Q: Which surface of the target, NADH-quinone oxidoreductase subunit E from Hyphomicrobiales, does this nanobody cover?

Target: MAHPDAVGADDLKQIKGIGPLNERKLNALGIYHFRQIAAWTQDEARWIGAFLGFRGRVEREDWIGQARARSPSVPPDEMA

Starting nanobody: EVQLVESGGGLVQAGGSLRLSCVASGITISNELMAWYRQPPGNERDWVATILLSRIYYADSVKGRFTVSRDNAKNTLYLQMNSLEPEDTATYYCWDLFLDIWGQGTLVTVSS

Predicted structure:
């Protein structure tokens, strides 16, 4: 059986607002790690929210900030 | 009706390169959330790469060898495949995730 997760995938459900279905949708896009979410721009977060069917929620619940808190090695990115 | 049409597949020797194209037609698209998948003969579809606006994610098996790009003026998404290996043999599909539309696929065969 094909495994959608990369080795060492993070449990994205730890981010408030991400359940098992949304985690599977994110994994289908190649998003497996908090570091990937922590690096999103606001526009990228908006598009993901629209894809998941709950526009505005990603921003309101601060998924980027939640992911950043769980990614201790992520540089604060030169854009933040 | 929106259509995605892949092209550029073919037979290539190991170590070679190909560039695949995915042309969208029927309605204006942004190419803002799209992906490449591939289906090796007799196997399940495997994720290859995703483009989210300007950000691109790659499967570990293709990182450093494959590059996704797009030309919004031509409504086209590209997959540049370098250093091809026999394991890359598959039918390659582009997928518009928002519309949930797949192309017909283009066959890539890599001979040893």
């Amino acid at each position: 059986m094909a495994h959608p997760d990369a080795v060492g995938a993070d449990d994205l459900k730890q981010i408030k607002g991400i359940g098992p279905l949304n985690e599977r949708k994110l994994n289908a896009l190649g998003i497996y790690h908090f570091r990937q979410i922590a690096a999103w721009t606001q526009d990228e977060a908006r598009w993901i929210g629209a894809f998941l069917g709950f526009r505005g929620r990603v921003e309101r619940e601060d998924w980027i900030g939640q992911a950043r808190a769980r990614s201790p090695s992520v540089p604060p990115d030169e854009m933040a | 009706e929106v259509q995605l049409v892949e092209s550029g597949g073919g037979l290539v020797q190991a170590g070679g390169s190909l560039r695949l194209s995915c042309v969208a037609s029927g309605i204006t698209i942004s190419n803002e959330l799209m992906a490449w998948y591939r289906q090796p003969p007799g196997n399940e579809r495997d994720w290859v790469a995703t483009i989210l606006l300007s950000r691109i994610y790659y499967a570990d098996s293709v990182k450093g060898r494959f590059t996704v790009s797009r030309d919004n003026a031509k409504n086209t998404l590209y997959l540049q495949m370098n250093s091809l290996e026999p394991e890359d043999t598959a039918t390659y599909y582009c997928w518009d995730l928002f519309l949930d539309i797949w192309g017909q696929g283009t066959l890539v065969t890599v001979s040893s």

A: It covers a largely hydrophobic patch of helices and loops. The target's Leu29 and Phe51 meet CDR1 and CDR3, while CDR2 lies against the target's Trp40, Glu44, Trp47 and Ile48. Numbering is sequential along each chain, not by an antibody scheme. All structures and binding effects here are computed, not measured.

Q: Each round changes the reference, the best design so far. What does Y57F in CDR2 do?

A: The variant is expected to be a much weaker binder. Tyr57 rests against the target's Ile31 and Gln36 and hydrogen-bonds to its Trp40. Phenylalanine lacks the hydroxyl, which may explain why no reliable pose emerges.

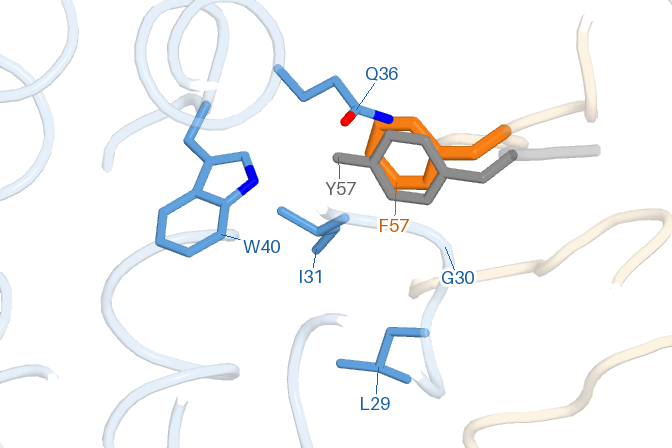
Y57F near the target's Ile31, Gln36 and Trp40, with the old side chain gray, the new orange and target residues blue. These views use one predicted model apiece and draw its polar contacts as dashes; the description keeps to bonds found in a majority of the models.

Q: What about L97V in CDR3?

A: A stronger binder is expected, and it becomes the reference. Valine touches the target's Leu29 and Phe51 just as leucine does. The contacts don't explain the gain, though a shorter side chain may fit more comfortably.

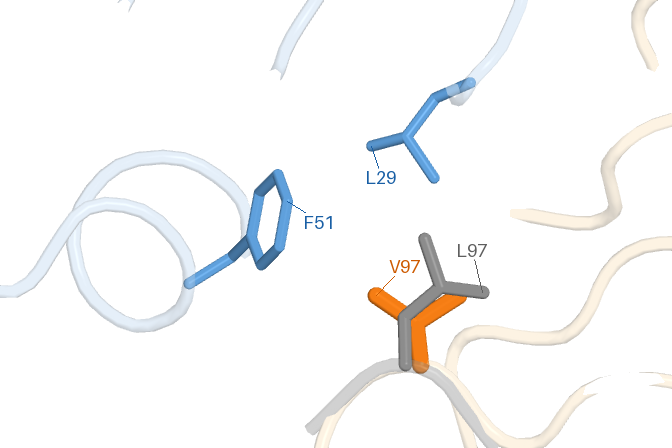
L97V beside the target's Leu29 and Phe51.

Q: And Y57V?

A: This is expected to be a far weaker binder, with no dependable pose. Valine has neither tyrosine's hydroxyl nor its reach, so it probably cannot maintain the links to the target's Gln36 and Trp40.

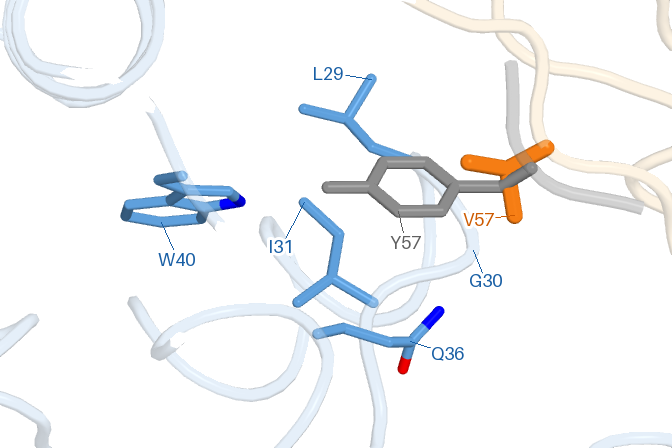
Y57V near the target's Ile31, Gln36 and Trp40.

Q: How do L52F and R55E in CDR2 fare with F98R in CDR3?

A: Together they are expected to make a much weaker binder, whose placement is uncertain. Glutamate replaces the arginine that forms a salt bridge with the target's Glu44, inviting repulsion. Arg98 brings charge where phenylalanine meets the target's Trp47, Ala50 and Phe51, and Phe52 adds bulk. Any could be responsible.

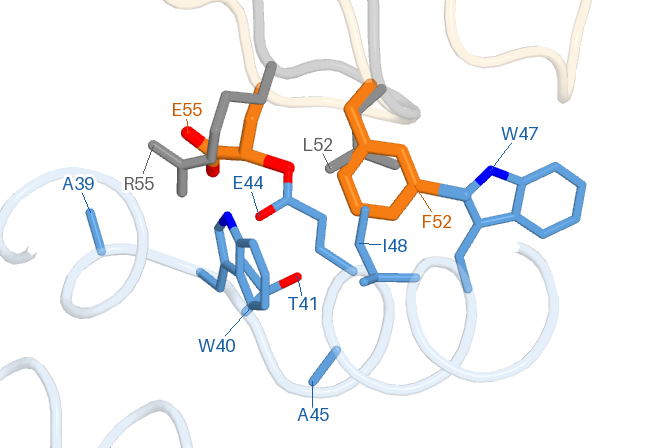
L52F and R55E by the target's Trp40, Glu44, Trp47 and Ile48.

Q: What follows from L53G in CDR2, with V97P and F98I?

A: This design is expected to be a much stronger binder and becomes the reference. Gly53 only grazes the target's Glu44 and Trp47, giving up leucine's packing. Pro97 keeps the target's Leu29 and Phe51, while Ile98 keeps its Ala50 and Phe51 but leaves Trp47. The binder's Glu32 gains contact with that tryptophan, and its Leu52 and Arg55 reach the target's Trp40. Smaller side chains may let the loops settle better, but no single change can be credited.

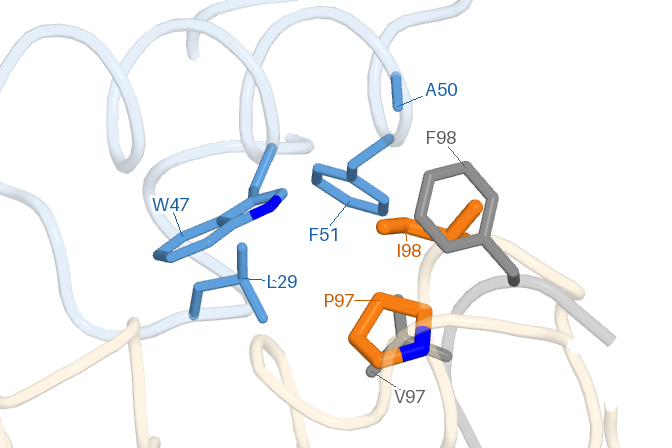
V97P and F98I beside the target's Leu29, Trp47, Ala50 and Phe51.

Q: What about R55L, P97Y and I98V?

A: Expect a far weaker binder, with no trustworthy pose. Leucine cannot reproduce Arg55's salt bridge or its hydrogen bond to the target's Ala39 backbone. Tyr97 may crowd the target's Leu29 and Phe51, and Val98 shortens a hydrophobic side chain. Their effects cannot be separated.

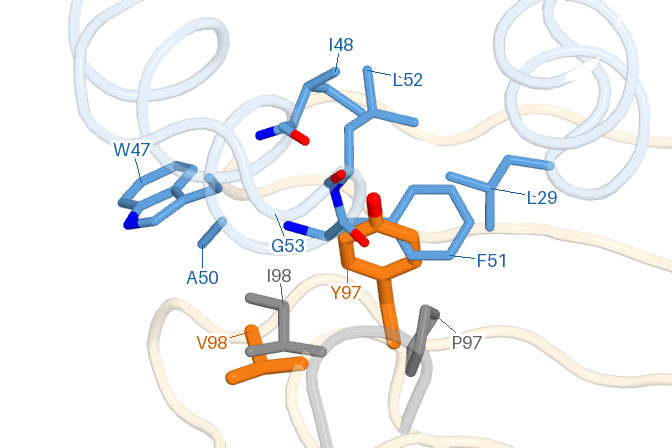
P97Y and I98V overlaid on the reference pose, near the target's Leu29, Ala50 and Phe51.

Q: What does Y57S do?

A: It is expected to be a weaker binder. Serine merely brushes the target's Leu29, losing tyrosine's contacts, and the binder's Arg55 parts from the target's Trp40. A hydroxyl on so short a side chain seems insufficient.

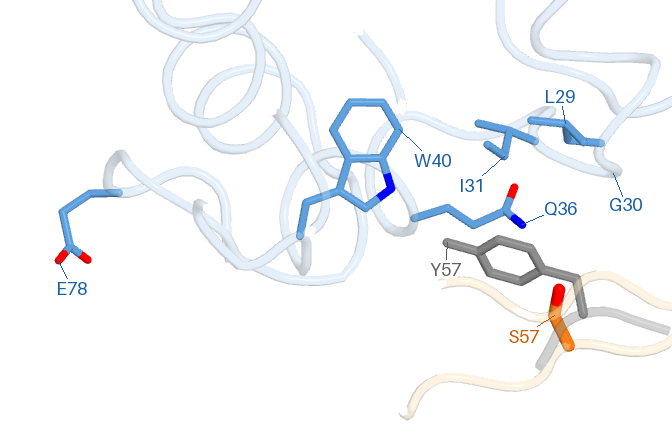
Y57S near the target's Leu29, Ile31, Gln36 and Trp40.

Q: And S30Y in CDR1, with G53A and R55P?

A: A much weaker binder is expected. The binder's position 30 makes no lasting contact either way, and Ala53 meets the target's Trp47. Pro55 still touches the target's Glu44 but loses the salt bridge and the links to its Ala39 and Trp40. That loss is a plausible cause, though not isolated.

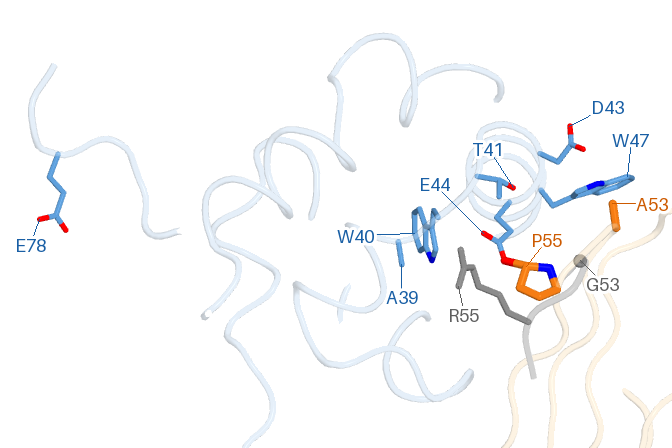
G53A and R55P by the target's Ala39, Trp40, Glu44 and Trp47.

Q: How does L52D fare alone?

A: It is expected to be a far weaker binder. Leu52 nestles among the target's Trp40, Glu44, Trp47 and Ile48. With aspartate, the nanobody adopts another pose, where this residue meets the target's Phe51. Negative charge probably suits neither the hydrophobic neighbors nor Glu44.

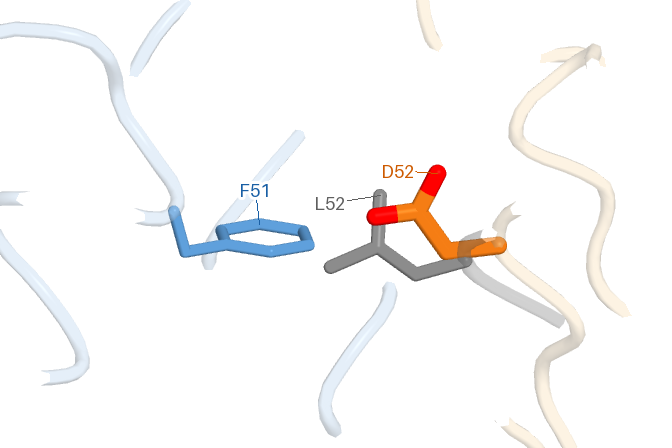
L52D and the target's Phe51, with the two designs superimposed.

Q: What about T50P in CDR2?

A: The expectation is a much weaker binder, without a convincing pose. Thr50 lies against the target's Leu29 and hydrogen-bonds to its backbone. Proline cannot donate a hydrogen bond and may also distort the strand.

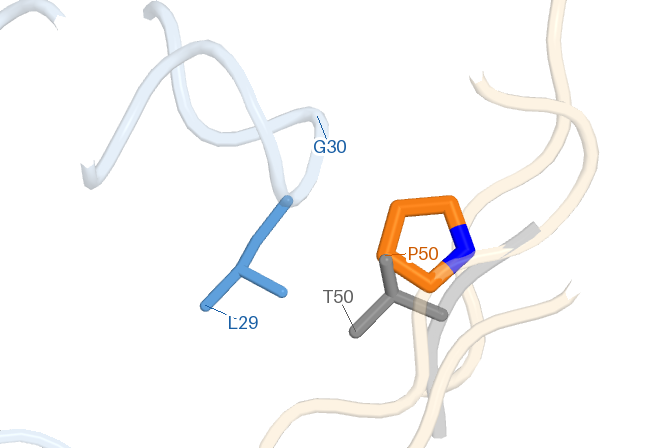
T50P overlaid on the reference pose, beside the target's Leu29 and Gly30.

Q: And P97M?

A: This variant is expected to be a much weaker binder. Methionine still touches the target's Leu29 and Phe51, but its neighbors shift. The binder's Leu33 and Trp95 lose the target's Leu29, with Leu33 reaching Ile48 instead, and Ile98 trades the target's Ala50 for Trp47. A long, flexible side chain seems to disturb the surrounding fit.

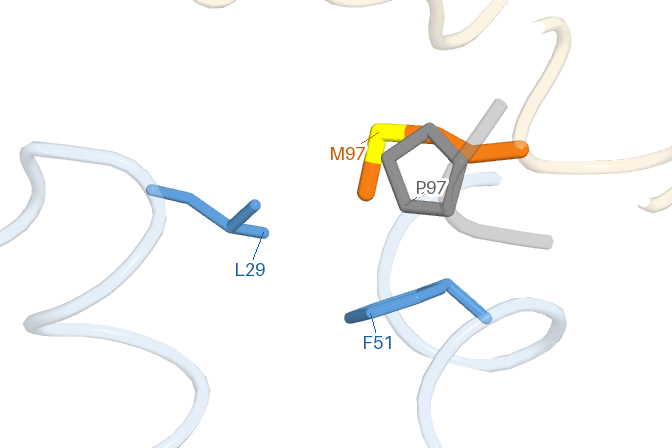
P97M beside the target's Leu29 and Phe51.

Q: What does Y57F do in the current reference?

A: Here it is expected to be a weaker binder. Phenylalanine retains the target's Ile31 but loses its Gln36 and the Trp40 hydrogen bond. The binder's Arg55 also leaves Trp40. Taken with serine, this suggests that ring and hydroxyl work together.

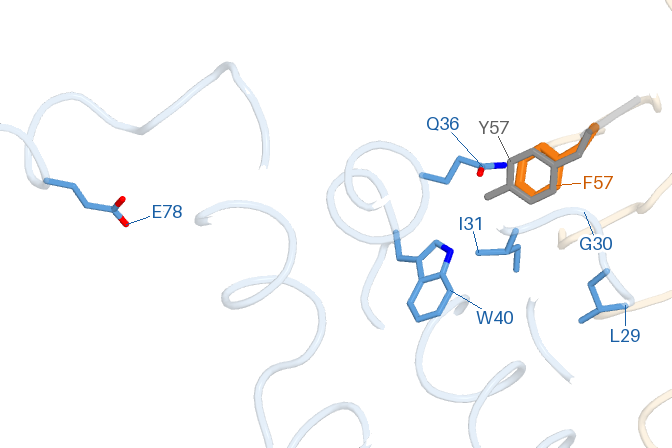
Y57F near the target's Ile31, Gln36 and Trp40.

Q: How about E32V in CDR1, with R55F and I98L?

A: The design is expected to be a comparable binder, so the reference stays. Val32 keeps the target's Trp47, and Leu98 its Ala50 and Phe51. Phe55 covers the target's Ala39, Trp40 and Glu44 without arginine's polar bonds, while the binder's Ser54 backbone gains a hydrogen bond to Glu44. The salt bridge thus appears dispensable in this combination.

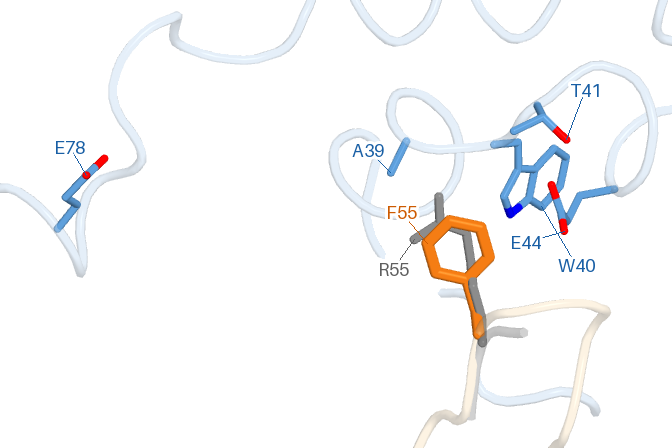
R55F by the target's Ala39, Trp40 and Glu44.

Q: What happens with T50L?

A: It is expected to be a far weaker binder, and no credible pose is found. Leucine is bulkier and, like proline, lacks threonine's hydroxyl, again suggesting that the bond to the target's Leu29 backbone matters.

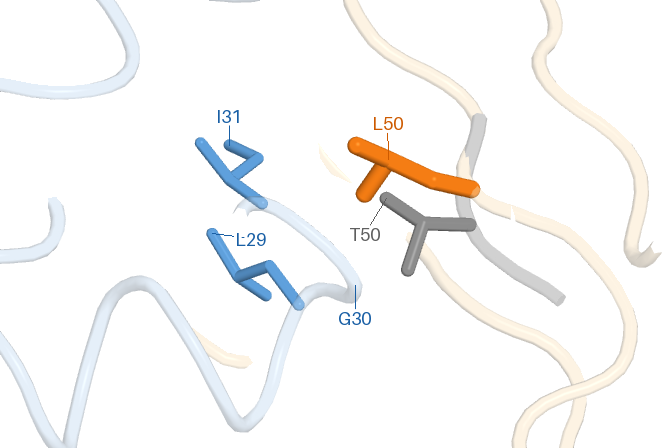
T50L beside the target's Leu29, Gly30 and Ile31.

Q: And W95F in CDR3?

A: A weaker binder is expected. Trp95 reaches the target's Leu29 and Phe51, whereas the smaller ring makes no persistent contact. A new hydrogen bond from the binder's Ser54 backbone to the target's Glu44 apparently does not compensate.

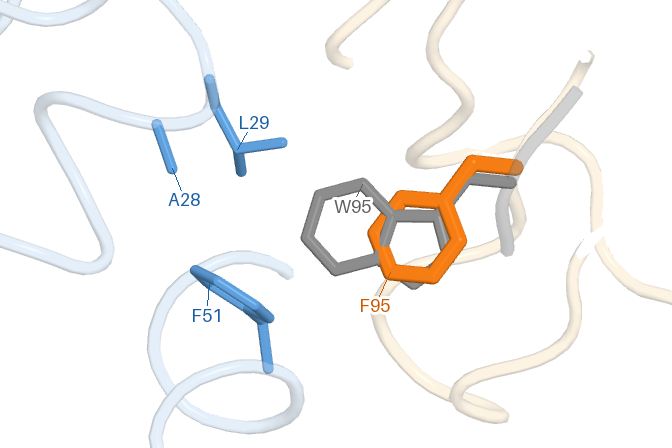
W95F near the target's Ala28, Leu29 and Phe51.

Q: What about L52T, R55Y and A59E, all in CDR2?

A: They are expected to yield a much weaker binder, with its pose unresolved. Threonine offers less hydrophobic surface than Leu52, tyrosine removes Arg55's charge, and glutamate adds charge where Ala59 has no regular target contact. The cause cannot be pinned on one change.

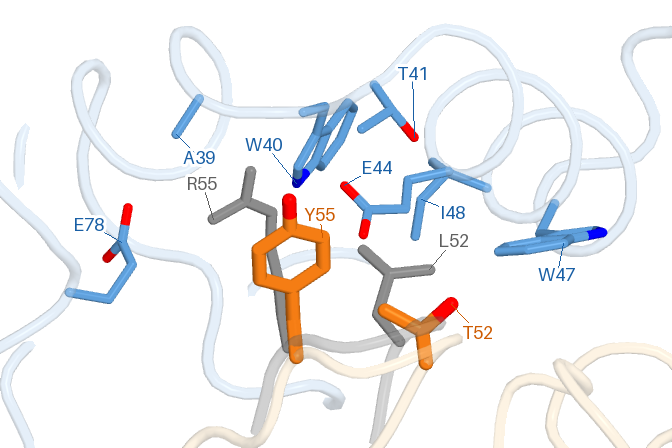
L52T and R55Y overlaid on the reference pose, by the target's Trp40, Glu44, Trp47 and Ile48.

Q: Which design comes out best overall?

A: The one carrying L53G, L97P (by way of valine) and F98I. It is expected to be a much stronger binder than the start, and its interface is modelled with confidence.

Final nanobody: EVQLVESGGGLVQAGGSLRLSCVASGITISNELMAWYRQPPGNERDWVATILGSRIYYADSVKGRFTVSRDNAKNTLYLQMNSLEPEDTATYYCWDPILDIWGQGTLVTVSS

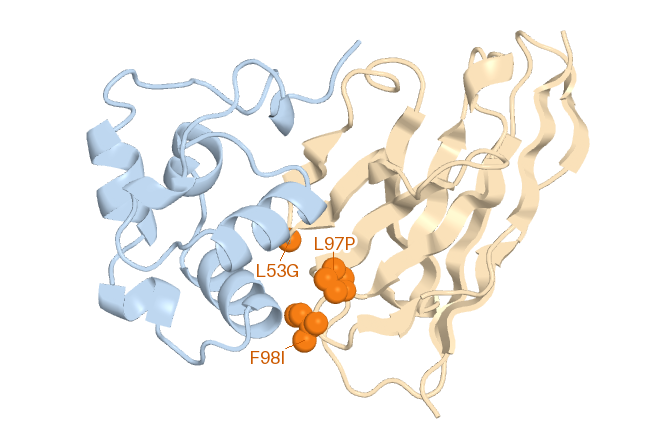
The final complex, target pale blue and binder pale orange, with side chains that differ from the start as orange spheres.

Q: What does this target want from a binder?

A: The predictions favor close hydrophobic packing around the target's Leu29 and Phe51: large Trp95 beside compact Pro97, with an aliphatic residue at the binder's position 98. In CDR2 they favor Thr50 bonding to the target's Leu29 backbone, Leu52 among its Trp40, Trp47 and Ile48, and Tyr57 bonding to its Trp40. Gly53 belongs to the best combination but is never tested alone.

Arg55 suits the target's Glu44, although phenylalanine is tolerated alongside other changes. The binder's Leu33, Tyr37 and Trp47 also contribute contacts, but their alternatives are unexplored. The predictions argue against negative charge at the binder's position 52, long side chains at 97, a smaller ring at 95, and replacing Thr50 or Tyr57.